# What a helical minibinder needs to hold a fungal lectin domain

The target is a Ricin B lectin domain-containing protein from Mycenaceae, a family of mushrooms. Domains of this type are best known for binding sugars.

Target sequence: MTLSFISIFLASAFLNSQVNAQQPPLAGQTVQFRTGLSDGEWPTGGCLSASSNADGAAVVIEMCSAPTAANSWVVPNGNNADGPLQIFGDKCLDVTDGVDADGTKLQIWTCASGNTNQLWEPEFGSVGNIVWVGMNKCVDLTDGNTANGNQLQVWDCDTSNPNQIWGVSIVD

The binder is a minibinder of 78 residues, built from helices.

Starting binder sequence: MSSEELIELYKEHVKAKNEGNKGLAKEIMDKILDEIEKLSEEEQDELLEKLFEGGLKIFYLIVMSFIAKLRRKKLEEQ

A model of the two together, with the target as the first chain:
């Protein structure tokens, strides 16, 4: 082993922070979703965020920082279960017009029971995908671009696509 | 398969992807992931450490995400 004890400790702690640090969400928890492509270490990097509290507001990448109302999502049904992803108390992650096509942009919209445009399955271990139920499309970081304001999209789920890898930080 | 062999396969994947050969790129990645699934958890952790220390950020993310899905699936089957 060429690693020192300090290097081994830092590597293991960092790997746990990236693979197991953020436990999958339990039902009803509030979380941040951090892109796996973020530069720098926690707490910086890019988080799934709403651009404003309004129907049709773009869902964009923004610096995570401390939790805010705009980057904190309630996961009512938890990991590996179909459900909405809620923000601002009454808005949900929403596929614009429900268009099942690669590149369809993500927005928020008033939560509506039975609205399949708002039906997501979080599929997390330490990291994971956010799957649009029934469509085999995943929340995707457009062009892999971590710059603030870049609007997110859905794209066919692909195991090798790092734009679809997210980490979860529990907000409480 | 050794970590070094997996890294070489990843370089071939990137080359195929850069050349626009999507079919070959997919075939190589499928092979990489299949070989990683055959590794013990200890060997998988060693691979992740090597990728992290080597600065192979994209490959590290892909491998970390795949391993996380594998381990989640096992936990749910218990």
């Amino acid at each position: 082993m060429t690693l020192s004890f300090i290097s081994i400790f830092l590597a293991s702690a960092f790997l746990n922070s990236q693979v197991n640090a953020q436990q999958p969400p339990l039902a009803g928890q509030t979380v941040q979703f951090r892109t796996g492509l973020s530069d720098g270490e926690w707490p910086t990097g890019g988080c799934l965020s709403a651009s404003s509290n309004a129907d049709g507001a773009a869902v964009v990448i923004e610096m995570c920082s401390a939790p805010t109302a705009a980057n904190s999502w309630v996961v009512p049904n938890g990991n590996n279960a179909d459900g909405p992803l809620q923000i601002f108390g009454d808005k949900c992650l929403d596929v614009t017009d429900g268009v099942d096509a690669d590149g369809t942009k993500l927005q928020i919209w008033t939560c509506a029971s039975g609205n399949t445009n708002q039906l997501w399955e979080p599929e997390f271990g330490s990291v994971g995908n956010i799957v649009w139920v029934g469509m085999n499309k995943c929340v995707d970081l457009t062009d892999g671009n971590t710059a603030n304001g870049n609007q997110l999209q859905v794209w066919d789920c692909d195991t090798s696509n790092p734009n679809q890898i997210w980490g979860v930080s529990i907000v409480d | 398969m050794s970590s070094e062999e997996l890294i070489e396969l990843y370089k071939e994947h990137v080359k195929a992807k850069n050349e626009g050969n999507k079919g070959l790129a997919k075939e190589i990645m499928d092979k990489i992931l299949d070989e990683i699934e055959k590794l013990s958890e200890e060997e998988q952790d060693e691979l992740l450490e090597k990728l992290f220390e080597g600065g192979l950020k994209i490959f590290y993310l892909i491998v970390m995400s795949f391993i996380a899905k594998l381990r989640r699936k096992k936990l749910e089957e218990q």

The site combines a nonpolar stretch around the target's F14 and L15, an acidic spot at D39, loop residues from N80 to S160, and strand residues such as E123, N129 and I165. In the starting design, the binder's helix 4 covers most of this, while helices 2 and 3 add M29 against target S160, L48 against L15 and F52 against F14. Every structure and every verdict on binding here comes from computation; nothing was measured at the bench.

Each round changes the best design so far, called the reference.

## The far end of helix 4

Round 1 pairs F66->H with R72->L. In the reference, F66 only grazes the target's T159, while R72 hydrogen-bonds to N80 and lies against N80, E123 and G125. Are these mutations harmful or helpful?

Prediction: harmful, apparently, by a plain margin, so the reference stands. The model finds no pose it trusts, so there are no new contacts to read. L72 cannot hydrogen-bond to N80 through its side chain, but whether that or H66 matters more is unresolved.

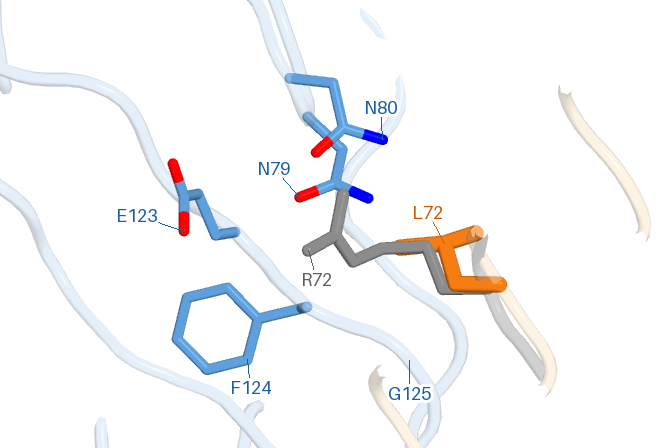
Close-up of R72->L, laid onto the earlier design's pose, with target residues N79, N80, E123, F124 and G125. In every panel, a dashed line is a polar contact in that particular model; only those that persist from model to model count as bonds in the text.

## Helix 3 and the start of helix 4

Round 2 combines E49->I on helix 3 with K57->Y on helix 4. E49 lightly brushes the target's L15, and K57 forms a salt bridge with D39. Is binding to the target enhanced by this variant?

Prediction: no, essentially unaltered, and the reference is kept. I49 now sits against L15, a natural match of nonpolar side chains. Y57 has no positive charge to offer D39 and makes no steady contact, and E76 loses its hydrogen bond to N80. The gain and the losses may offset each other.

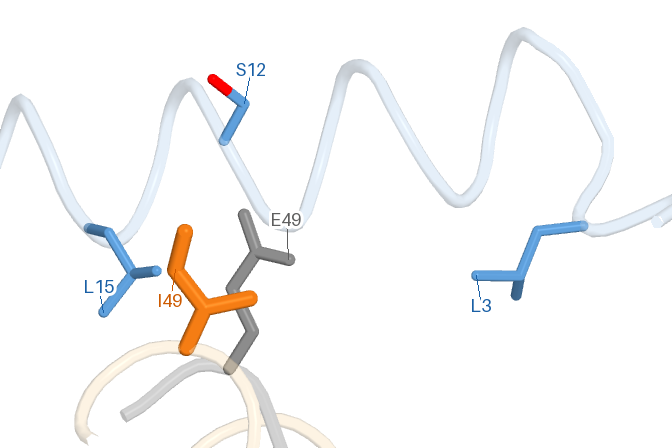
Close-up of E49->I, with target residues L3, S12 and L15.

Round 3 joins E53->L on helix 3 to I62->L on helix 4. E53 has no steady contact with the target; I62 rests on S160. What is the verdict: tighter, looser or the same binding?

Prediction: looser, by a wide margin, so neither mutation is carried forward. No dependable pose emerges, and the contacts cannot explain the drop. L62 is as nonpolar as I62 and differs only in shape, while L53 removes a charge.

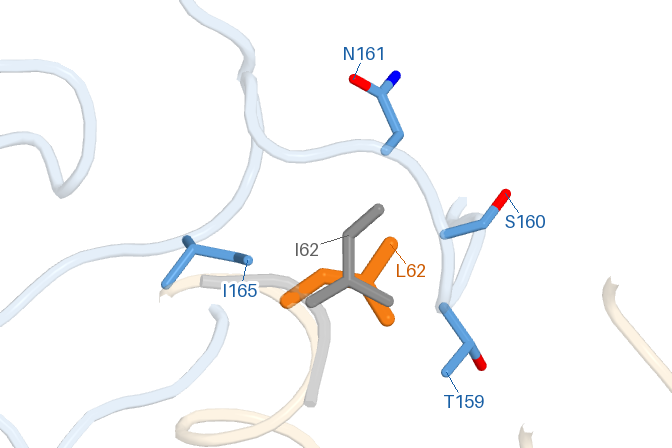
Close-up of I62->L, laid onto the earlier design's pose, with target residues T159, S160, N161 and I165.

Round 4 makes three mutations: L48->F, F52->L and K57->T. L48 covers the target's L15, F52 covers F14, and K57 pairs with D39. What happens to binding?

Prediction: decline, of plain size, and the reference remains. The model again offers no reliable pose. T57 lacks the charge to pair with D39, but Y57 lacked it too in round 2 without a predicted penalty, so that loss is unlikely to be the whole story.

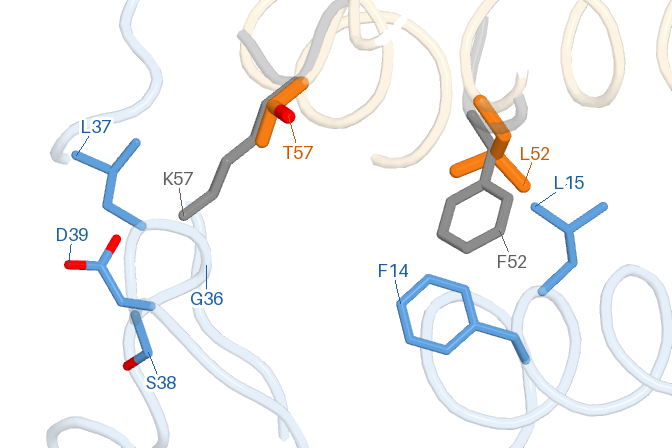
Close-up of F52->L and K57->T, laid onto the earlier design's pose, with target residues F14, L15, G36, L37, S38 and D39.

## The middle of helix 4

Round 5 pairs E41->D on helix 3 with M64->L on helix 4. E41 makes no steady contact, and M64 has only a slight one with the target's V127. Harmful or helpful?

Prediction: helpful, apparently, by a plain margin, and both mutations enter the reference. L64 now sits firmly against V127, a sensible nonpolar pairing. D41 still touches nothing steadily. The pose also shifts, bringing F66 against T159, so the gain cannot be assigned to one mutation.

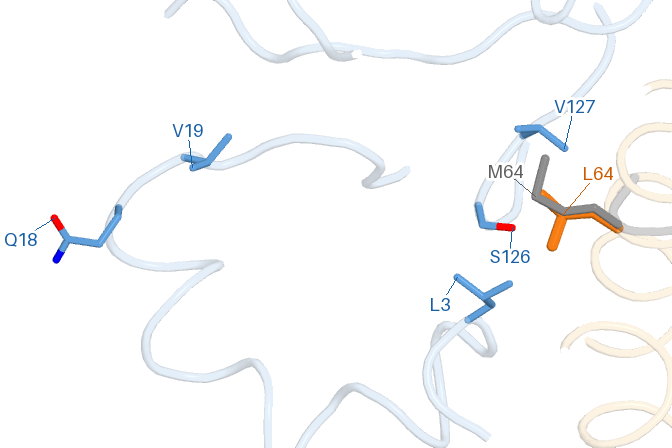
Close-up of M64->L, with target residues L3, Q18, V19, S126 and V127.

Round 6 tests A68->S alone. A68 lies against the target's G125. Is binding enhanced?

Prediction: yes, enhanced, by a wide margin, and S68 joins the reference. S68 keeps G125, adds S126 and hydrogen-bonds to the backbone of S126. The likely reason is its hydroxyl group, which alanine lacks. The pose moves as well: K69 gains F124 and R72 gains P24, while I62 loses P162 and F66 loses T159.

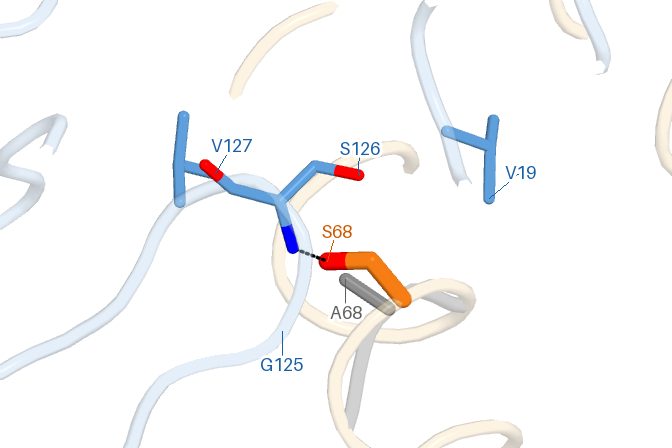
Close-up of A68->S, with the old binder laid onto the new pose and target residues V19, G125, S126 and V127.

Round 7 tests S65->K alone. S65 rests on the target's I165. Tighter, looser or the same?

Prediction: the same, so S65 stays in the reference. The longer K65 reaches V127, G128 and I165, and hydrogen-bonds to N129 and to the backbone of T159, while K69 loses F124. Extra contacts do not guarantee a better computed result.

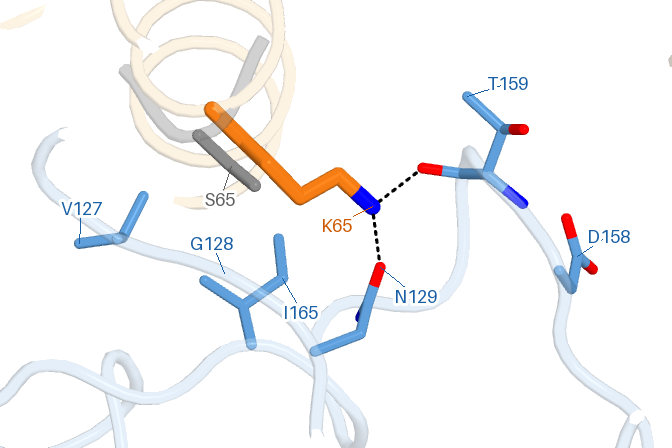
Close-up of S65->K, with target residues V127, G128, N129, D158, T159 and I165.

## Across helices 2, 3 and 4

Round 8 combines M29->S on helix 2, E49->R on helix 3 and R71->M on helix 4. M29 covers the target's S160, E49 now lies against L15, and R71 makes marginal contact with V19 and N20. What is the effect on binding?

Prediction: decline, and a large one; the reference is unchanged. S29 and R49 keep only traces of their contacts, and M71 merely grazes I8. As the pose shifts, S68 loses S126, K69 loses F124 and R72 loses P24. Serine's smaller side chain probably covers less of S160, but the three mutations cannot be separated.

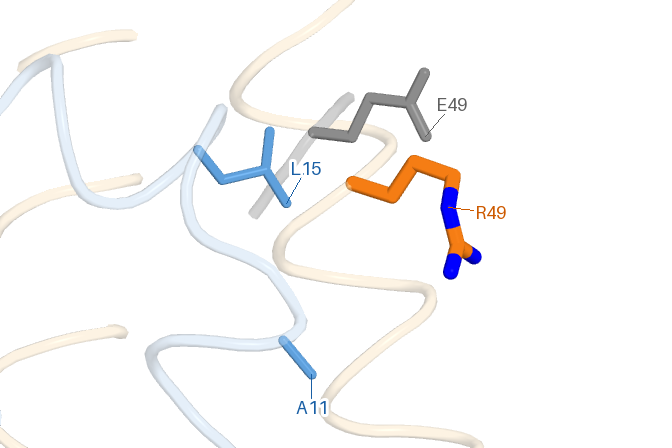
Close-up of E49->R, with target residues A11 and L15.

Round 9 pairs E49->F with L61->H. E49 lies against the target's L15, and L61 on helix 4 against G36 and I165. Harmful or helpful?

Prediction: harmful, apparently, and severely so; the reference stays. No trustworthy pose results. H61 is more polar than leucine and probably suits I165 less well, though F49 may share the blame.

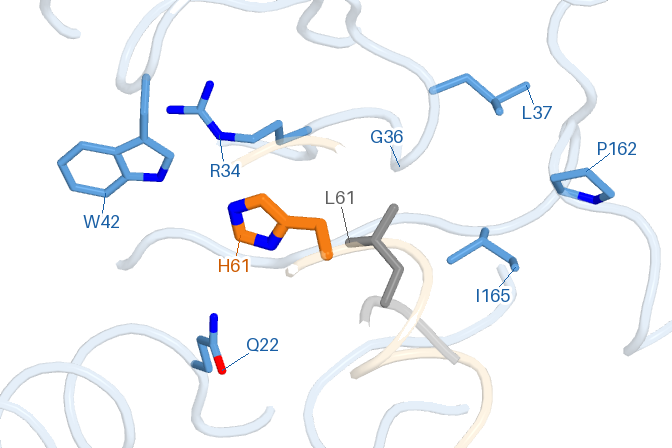
Close-up of L61->H, with target residues Q22, R34, G36, L37, W42, P162 and I165.

Round 10 changes three helix 4 residues: S65->W, S68->T and R72->S. S65 touches the target's I165, S68 contacts G125 and S126 and bonds to the S126 backbone, and R72 lies against P24. Is binding enhanced?

Prediction: no, greatly diminished, and none of the three is adopted. The model cannot settle on a pose. W65 is far bulkier than serine and may not fit, but the other two mutations could contribute.

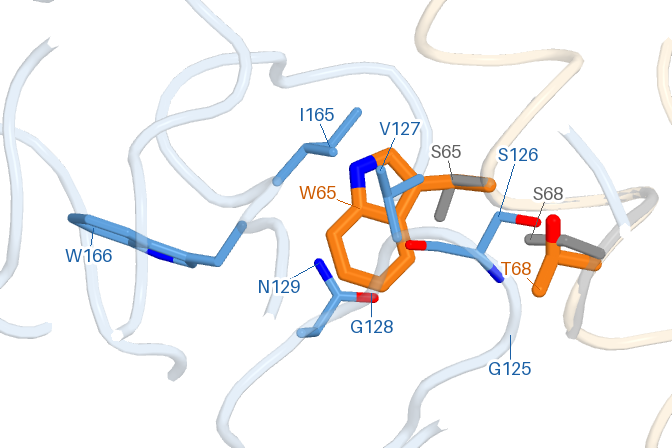
Close-up of S65->W and S68->T, laid onto the earlier design's pose, with target residues G125, S126, V127, G128, N129, I165 and W166.

## Position 62 and its neighbors

Round 11 tests I62->M alone. I62 rests on the target's S160. Tighter, looser or the same?

Prediction: looser, by a wide margin, so I62 remains. M62 still rests on S160, so the listed contacts do not explain the fall.

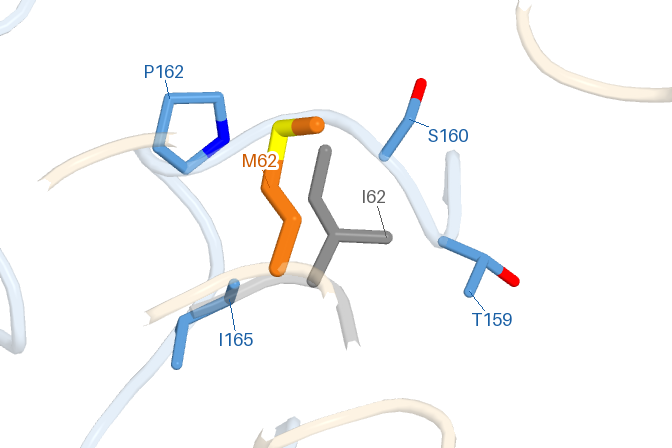
Close-up of I62->M, with target residues T159, S160, P162 and I165.

Round 12 joins D45->F on helix 3 to K57->P and I62->A on helix 4. D45 has no steady contact, K57 has faint ones with the target's G36, L37, S38 and D39, and I62 covers S160. What is the consequence?

Prediction: decline, again large, and the reference is retained. No pose can be relied on. Proline tends to disrupt helices, so P57 is a plausible contributor, but it is not isolated from the others.

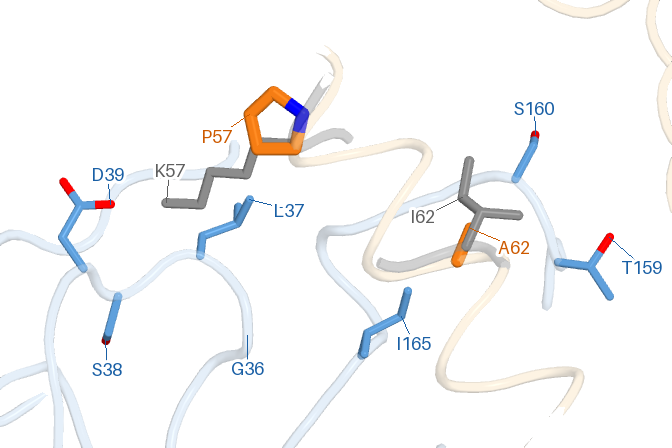
Close-up of K57->P and I62->A, laid onto the earlier design's pose, with target residues G36, L37, S38, D39, T159, S160 and I165.

## Helix 2, helix 3 and the face of helix 4

Round 13 combines L33->F on helix 2, F52->I on helix 3 and S65->N on helix 4. L33 touches the target's T159, F52 touches F14, and S65 touches I165. Harmful or helpful?

Prediction: helpful, apparently, by a plain margin, and all three enter the reference. F33 spans T159 and S160, I52 trades F14 for Q18, and N65 meets V127 and I165 while hydrogen-bonding to the T159 backbone. L64 gains S126, F66 gains T159 and R72 gains F124; S68 loses S126, K69 loses F124 and R72 loses P24. The larger F33 may help by covering more surface, but no single mutation earns the credit.

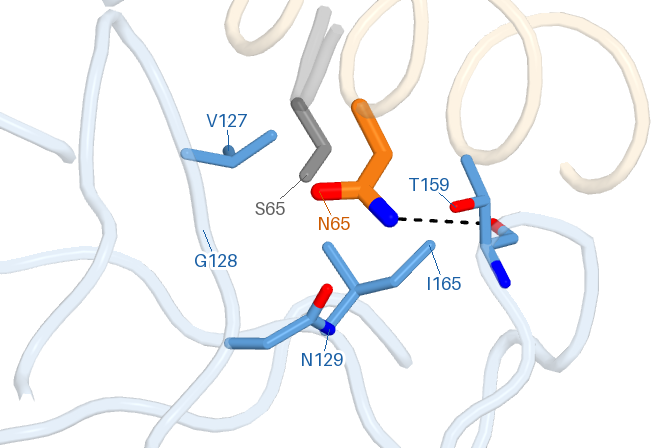
Close-up of S65->N, with target residues V127, G128, N129, T159 and I165.

Round 14 tests L64->M alone. L64 lies against the target's V19, S126 and V127. Is binding enhanced?

Prediction: no, essentially unaltered, so L64 stays. M64 keeps only S126. Both side chains are nonpolar, which may be why the swap is tolerated.

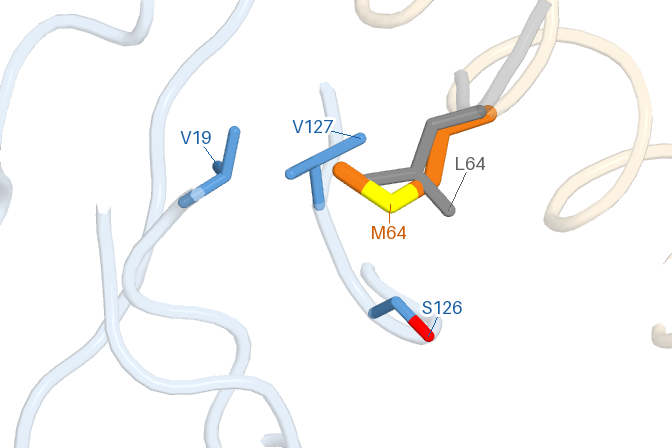
Close-up of L64->M, with target residues V19, S126 and V127.

Round 15 pairs I52->V with R72->E. I52 lies against the target's Q18; R72 hydrogen-bonds to N80 and contacts E123, F124 and G125. Tighter, looser or the same?

Prediction: the same, and the reference holds. V52 makes no steady contact, and E72 turns to P24. Elsewhere N65 swaps its T159 backbone bond for one to N129, S68 regains S126 and K69 meets E123, while F33 loses S160 and L64 loses V19. These new contacts may compensate for the lost ones.

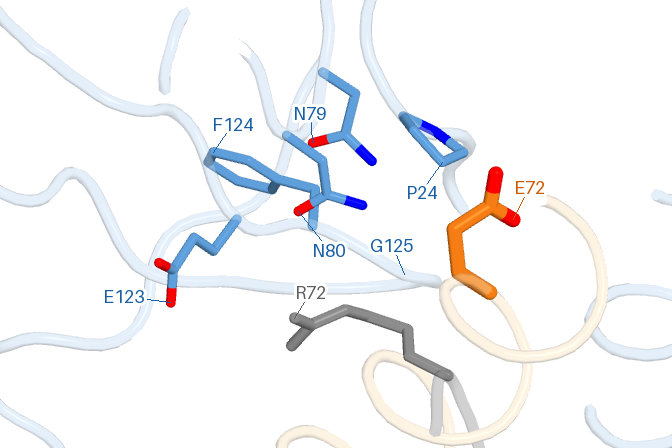
Close-up of R72->E, with target residues P24, N79, N80, E123, F124 and G125.

The best design overall is therefore the round 13 variant, predicted to bind far better than the start. It carries L33->F, E41->D, F52->I, M64->L, S65->N and A68->S.

Final binder sequence: MSSEELIELYKEHVKAKNEGNKGLAKEIMDKIFDEIEKLSDEEQDELLEKLIEGGLKIFYLIVLNFISKLRRKKLEEQ

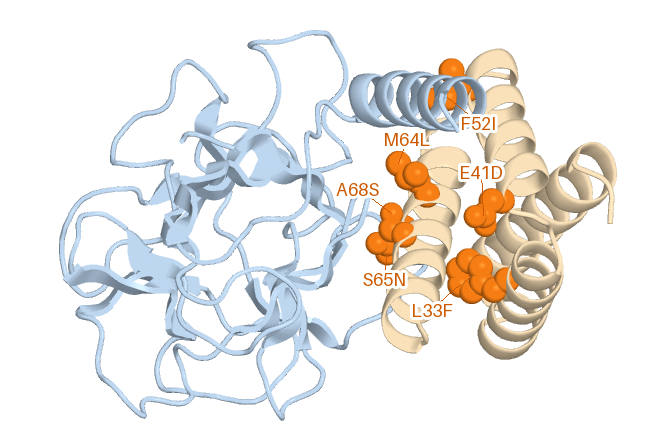
The whole final complex, with the target in pale blue, the binder in pale orange and the side chains that differ from the start as orange spheres.

## What this target wants from a binder

The predictions favor a mostly nonpolar helix 4 with a few well-placed polar groups. The clearest single lesson is S68: a small side chain that can hydrogen-bond to the target's backbone near S126. I62, over S160, is the least forgiving position. Methionine alone is predicted to be far worse there, and leucine and alanine also appear in failing combinations.

L61 suits the surface formed by G36, L37, P162 and I165, and position 64 wants a nonpolar side chain near V127, where leucine and methionine score alike. At position 65, asparagine belongs to a favorable combination and lysine is neutral; tryptophan appears only in a poor one.

On helices 2 and 3, M29 and F33 cover the S160 region, L48 meets L15 and I52 meets Q18. K57 complements acidic D39 and R72 bonds to N80, yet each has a substitute in a combination predicted to be neutral, so neither looks strictly essential.

The predictions advise against altering I62 or putting proline at 57, and suggest caution with histidine at 61 and arginine or phenylalanine at 49. Apart from I62->M, those warnings come from combined mutations and remain tentative.